Client: The target is Protein 5.3 from Escherichia phage T7.

Target sequence: MNERHLTGAASEMLVAYKFTKAGYTVYYPMLTQSKEDLVVCKDGKFSKVQVKTATTVQTNTGDAKQVRLGGCGRSEYKDGDFDILAVVVDEDVLIFTWDEVKGKTSMCVGKRNKGIKL

Starting minibinder: SEEELEKKLIKFGLSMLAQYLEAAEKEDFSKQEKRLAKGIFSQRMLALMKEVEEAPEGFSKEEIIRRGKEIIRETIDKVRALKAQ

Folding the sequences together gives this model.
């Protein structure tokens, strides 16, 4: 149970490390009102990053990895909140653009929503 | 191998993060101070991990751990000093 679920802080550090390995500079927002967890920069381009840890859910066809992006039929996020969603699945990081996730209240990753492994 | 080193560095970083969080829990930091401290710790830890990855033969396991614990202490001390101003 607990040994397989990374805390939010652990997930953020893993994401930050993977971006660093990929050649990005990683910045941490200092203000608590910022929605993004990180900002990354490569080739002069800054991107706001939201980190989510996938949870395992049971489906009719077996286990799936899911992230929650909203509730009550409404997405939690709006334009400008982030540019990249970084989803931690076990020890891997999968990234998605805002356009790939906007408007969703949840997302199953790995099948239809494969993302890019960082 | 490079993949084996990466896995070891991730495990090391997460271990130090856990120790940092435990130490920081003892402090009376505000939400803003906790966010600042986390950022300082994380940046310094990422820099250490990159340094080791670029030249692993220059570090013993004992030295890496010592450096990680120093980052924890220095981060908490720095935020503590800023809080006192």
């Amino acid at each position: 149970m607990n040994e397989r679920h990374l805390t939010g802080a652990a997930s953020e550090m893993l994401v930050a490390y993977k971006f660093t390995k990929a050649g990005y500079t990683v910045y941490y927002p200092m203000l608590t009102q910022s929605k993004e967890d990180l900002v990354v920069c490569k080739d002069g381009k800054f991107s706001k990053v939201q980190v989510k840890t996938a949870t395992t859910v049971q489906t009719n066809t077996g286990d799936a990895k899911q992230v929650r992006l909203g509730g009550c039929g409404r997405s939690e996020y709006k334009d400008g909140d982030f540019d990249i969603l970084a989803v931690v699945v076990d020890e891997d990081v999968l990234i998605f653009t805002w356009d790939e996730v906007k408007g969703k209240t949840s997302m199953c990753v790995g099948k239809r929503n494969k993302g890019i492994k960082l | 191998s490079e993949e084996e080193l990466e896995k070891k560095l991730i495990k090391f970083g997460l271990s130090m993060l856990a120790q940092y969080l435990e130490a920081a829990e003892k402090e009376d930091f505000s939400k803003q101070e906790k966010r600042l401290a986390k950022g300082i710790f994380s940046q310094r830890m990422l820099a250490l991990m990159k340094e080791v990855e670029e030249a692993p033969e220059g570090f013993s396991k004992e030295e890496i751990i010592r450096r990680g614990k120093e980052i924890i202490r220095e981060t908490i001390d720095k935020v503590r000093a800023l809080k006192a101003q």

Consultant: Every structure and binding outcome here is a prediction from a modeled interface, with nothing measured.

Client: What does L46M do in the binder's second helix?

Consultant: Predicted affinity falls, so the starting design remains our template. Leucine rests against target A16 and Y17. Methionine also reaches target M13, but binder Q32 and Q43 lose hydrogen bonds to the target backbone. The longer side chain may shift how the helix sits.

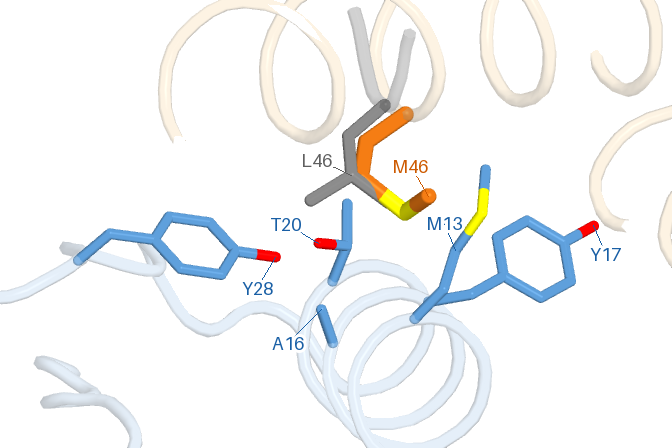
L46M beside target M13, A16, Y17, T20 and Y28, with the old side chain gray, the new one orange and target residues blue. In every panel, a dashed line is a polar contact in that particular model; the text counts only contacts that most of the models share.

Client: What about I10F, R35F, G39I and L46W together?

Consultant: Predicted affinity falls sharply, and the template stays. The variant cannot be placed reliably, so its contacts are unknown. Phenylalanine cannot reproduce binder R35's side-chain hydrogen bonds, and the other mutations add bulk near target L14, Y17 and Y28, but no single one can be blamed.

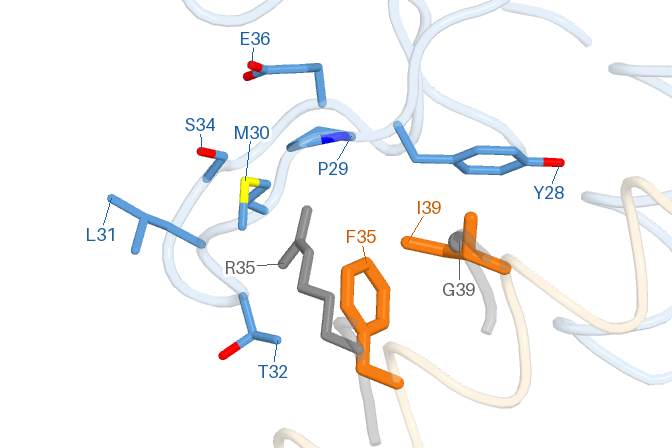
R35F and G39I near target Y28 through T32, S34 and E36.

Client: And G39W alone?

Consultant: It is predicted to impair binding and is dropped. This second-helix glycine only grazes target Y28, whereas tryptophan lies against Y28 and M30. However, binder K31, Q32 and R35 each lose a contact with that target loop, suggesting that the large ring displaces its neighbors.

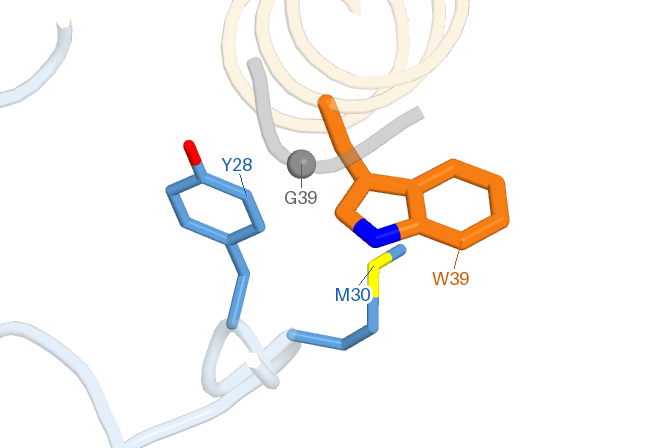
G39W with target Y28 and M30.

Client: How does R35N fare?

Consultant: Predicted affinity probably falls, so arginine stays. From the second helix, it stretches along target P29 through T32 and hydrogen-bonds to the backbone of P29, L31 and E36. Asparagine packs and bonds only at target M30, and may be too short to span the loop.

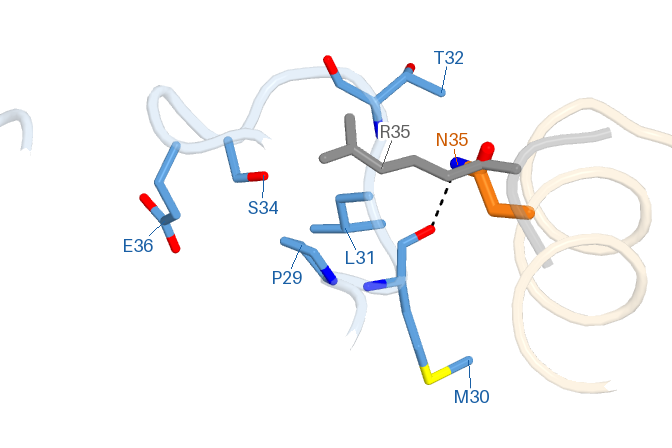
R35N alongside target P29 through T32, S34 and E36.

Client: What happens with L46S?

Consultant: Predicted affinity is about the same, and the template keeps leucine. Serine trades packing against target A16 and Y17 for a hydrogen bond to Y17's backbone and contact with T20. This position seems to accept a smaller side chain more readily than a longer one.

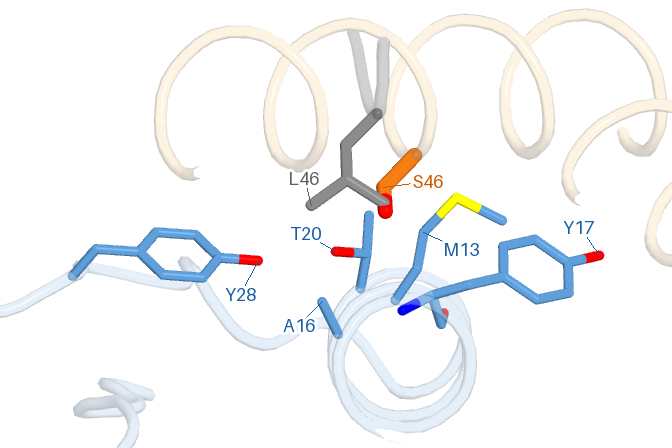
L46S among target M13, A16, Y17, T20 and Y28.

Client: What about combining E6M, K31H, R35L and Q43M?

Consultant: That is predicted to diminish binding greatly, and none is kept. No dependable bound structure emerges. The original side chains provide binder E6's salt bridges to target K18 and K21, K31's contact with target T32, and hydrogen bonds from R35 and Q43. Removing so much polar chemistry at once could explain the loss.

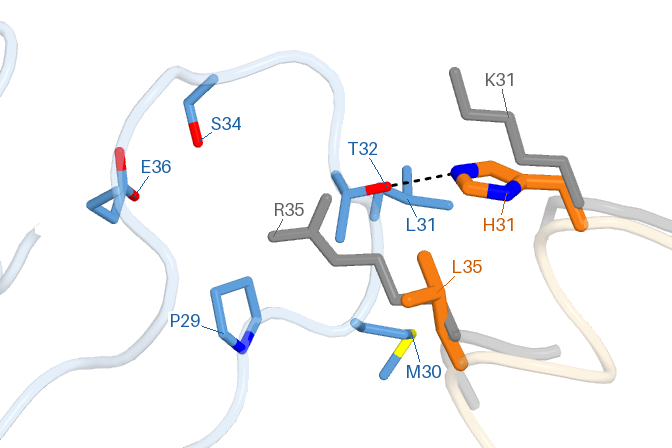
R35L and K31H near target P29 through T32, S34 and E36.

Client: Does Q32N change anything?

Consultant: Predicted affinity holds roughly level, so glutamine stays. This second-helix residue bonds to the backbone of target M30 and touches L31. The shorter asparagine bonds to target T32 instead, apparently an even exchange.

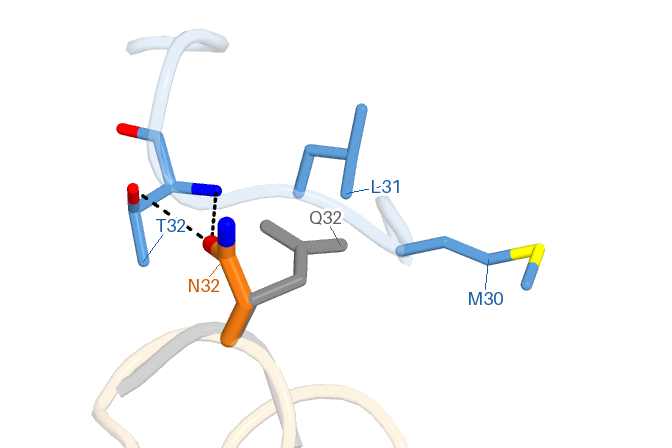
Q32N with target M30, L31 and T32.

Client: And E53N, farther along that helix?

Consultant: It is predicted to impair binding and is set aside. Glutamate packs against target K21 and forms a salt bridge with it, while the shorter, neutral asparagine hardly reaches K21 or Y17. Losing the charge pair is the likely cost.

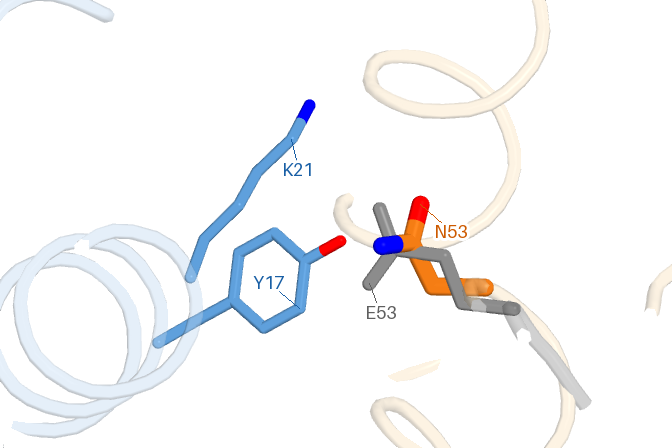
E53N beside target Y17 and K21.

Client: How do L21I, K38L, Q43S and E53D do together?

Consultant: Predicted affinity falls, leaving the template unchanged. Binder L38 cannot keep lysine's salt bridge to target E12, and S43 gives up glutamine's hold on target V26 and Y28. Binder D53 still pairs with target K21, and either residue at binder position 21 only skims target A9. The lost polar contacts are plausible causes, though none is isolated.

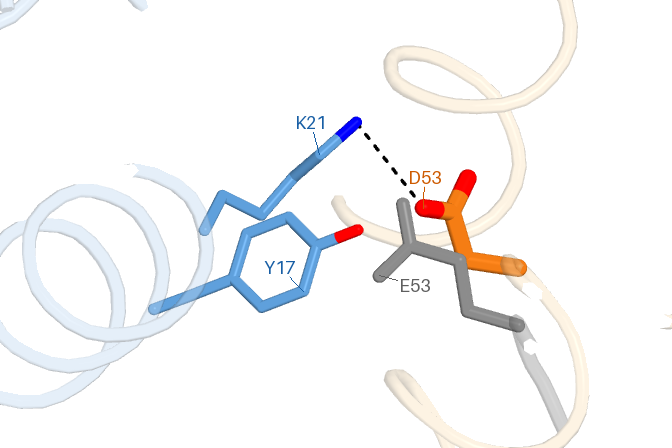
E53D beside target Y17 and K21.

Client: What does F41Y do?

Consultant: Predicted affinity rises, and this variant becomes the template. The second-helix phenylalanine only brushes target M13, and tyrosine, with its added hydroxyl, has no consistent target contact. Some contacts elsewhere disappear, so the interface does not explain the gain.

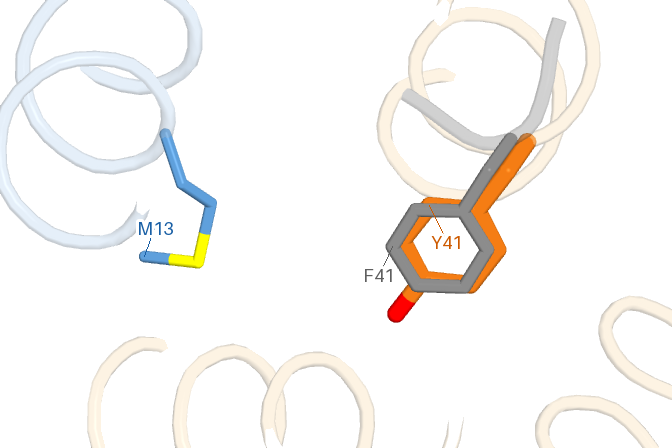
F41Y with target M13.

Client: What about L14M, L17A, A18D and R35K?

Consultant: Together they are predicted to improve binding slightly, and all enter the template. In the first helix, M14 keeps leucine's contact with target A10 but not M13, A17 keeps target A9 but not A10, and D18 comes just within reach of target T7 and A10.

In the second helix, K35 lies along target P29 through T32, bonding to the backbone of L31 and S34 where arginine bonds to P29. Lysine plausibly suits this loop because it too is long and can donate hydrogen bonds to backbone carbonyls. The credit belongs to the group.

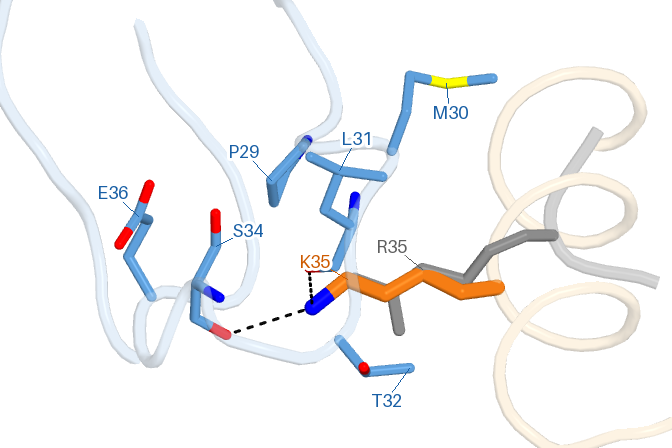
R35K alongside target P29 through T32, S34 and E36.

Client: And M14Y, Q32L, S42L and L46W?

Consultant: Predicted affinity falls steeply, so all are discarded. There is no trustworthy bound arrangement to inspect. Leucine cannot make binder Q32's side-chain bonds to target M30 and T32, and the other mutations enlarge residues already touching target A10, Y28 and Y17. Crowding is a reasonable guess. L46W also appears in an earlier large loss, but never alone.

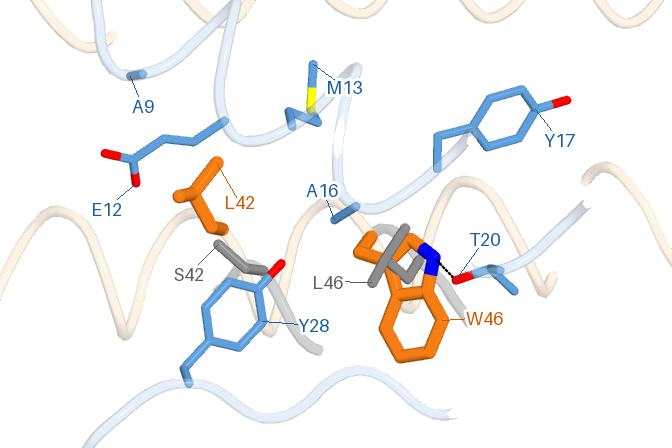
L46W and S42L amid target residues including M13, A16, Y17 and Y28.

Client: What if M14L restores the binder's original leucine?

Consultant: That is predicted to diminish binding slightly, so methionine stays. Leucine touches target M1 and L6 as well as A10, but binder A17 and L21 lose target A9, and Q32 loses its bond to target M30. Flexible methionine may let the neighbors settle better.

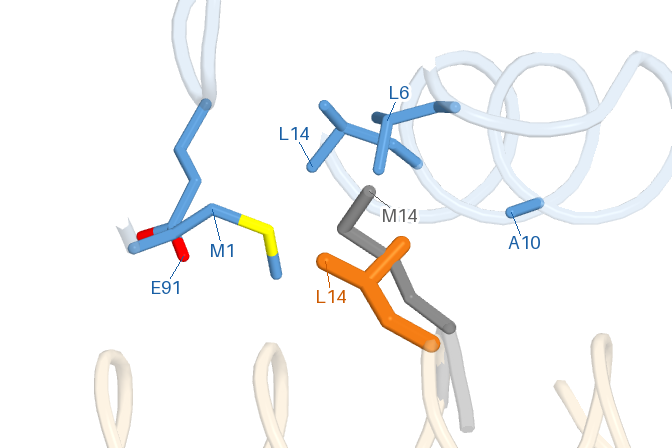
M14L with target M1, L6, A10, L14 and E91.

Client: How about G13I in the first helix?

Consultant: It is predicted to boost binding and joins the template. Glycine scarcely meets target M13, while isoleucine packs against both M13 and Y17. Binder A17 and S42 also gain contact with target M13, and binder K11 forms a salt bridge with target E91. The branched hydrophobic side chain appears to fill space that glycine leaves empty.

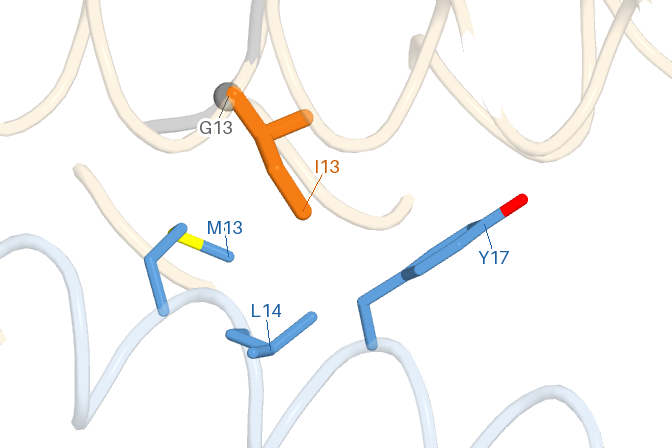
G13I beside target M13, L14 and Y17.

Client: What comes of D18N?

Consultant: Predicted affinity barely moves, and aspartate is retained. Its hydrogen bond to target T7 gives way to asparagine's packing against target L6, while binder E22 and E25 pick up contacts near the target's N-terminus. A negative charge seems optional here.

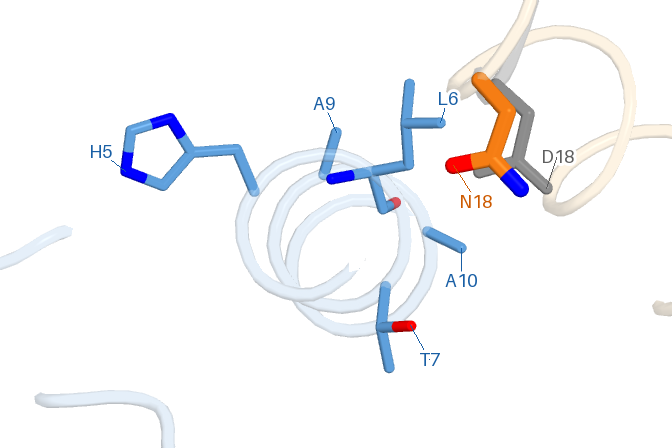
D18N near target H5, L6, T7, A9 and A10.

Client: And E6Q?

Consultant: Predicted binding is essentially unchanged, so the template keeps glutamate. Both side chains reach from the first helix to target Y17, but glutamine lacks the salt bridge to target K18. That pair apparently adds little, or new contacts from binder E22 and K35 compensate.

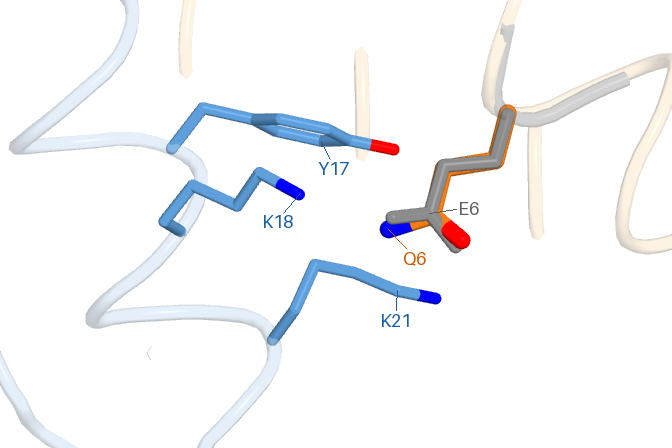
E6Q with target Y17, K18 and K21.

Client: What does I13M do?

Consultant: Predicted affinity falls slightly, and isoleucine stays. Methionine keeps target M13 and Y17 and adds L14, but binder E6 loses its salt bridge, Q32 its bond to target M30, and E53 its packing against target K21. The more compact isoleucine may fit with less disturbance.

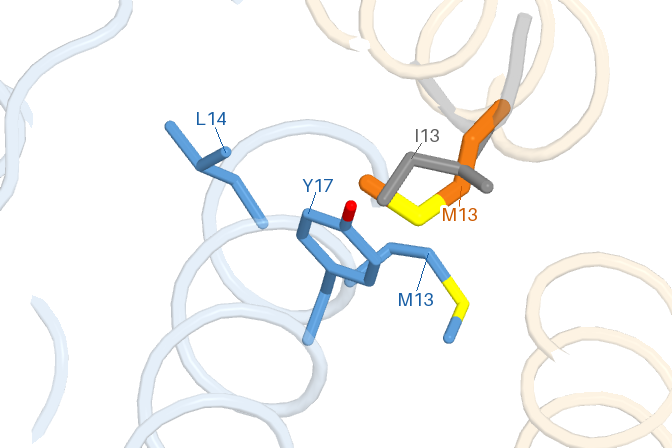
I13M beside target M13, L14 and Y17.

Client: Which design comes out best overall?

Consultant: The template carrying G13I, L14M, L17A, A18D, R35K and F41Y. Its predicted binding is far better than the starting design's, and its interface is modeled with confidence.

Final sequence: SEEELEKKLIKFIMSMADQYLEAAEKEDFSKQEKKLAKGIYSQRMLALMKEVEEAPEGFSKEEIIRRGKEIIRETIDKVRALKAQ

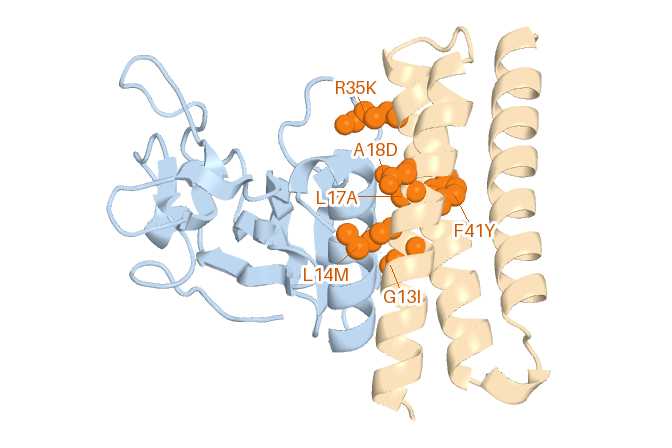
The whole final complex, with the target pale blue, the binder pale orange and side chains that differ from the start as orange spheres.

Client: So what does this target want from a binder?

Consultant: The predictions favor hydrophobic cover over the target helix bearing A10, M13, L14 and Y17, supplied by binder I10, I13, M14, M45, L46 and M49. Isoleucine at binder position 13 is plainly preferred to glycine and slightly to methionine, while methionine narrowly beats leucine at 14. Tyrosine is favored over phenylalanine at 41, for no evident contact reason.

Around that core, they favor polar side chains with reach: lysine or arginine at binder position 35 along the target's M30 to T32 loop, and glutamate at 53 facing target K21. Either amide serves at 32. Binder K38 pairs with target E12 and Q43 bonds to target V26, though their value is only inferred from combined mutations. The charges at binder positions 6 and 18 each seem dispensable.

The predictions argue against tryptophan at 39, side chains longer than leucine at 46, and adding bulk or stripping polar groups at several interface positions at once. A mutation that gains contacts locally can still lower predicted affinity when others are lost across the interface.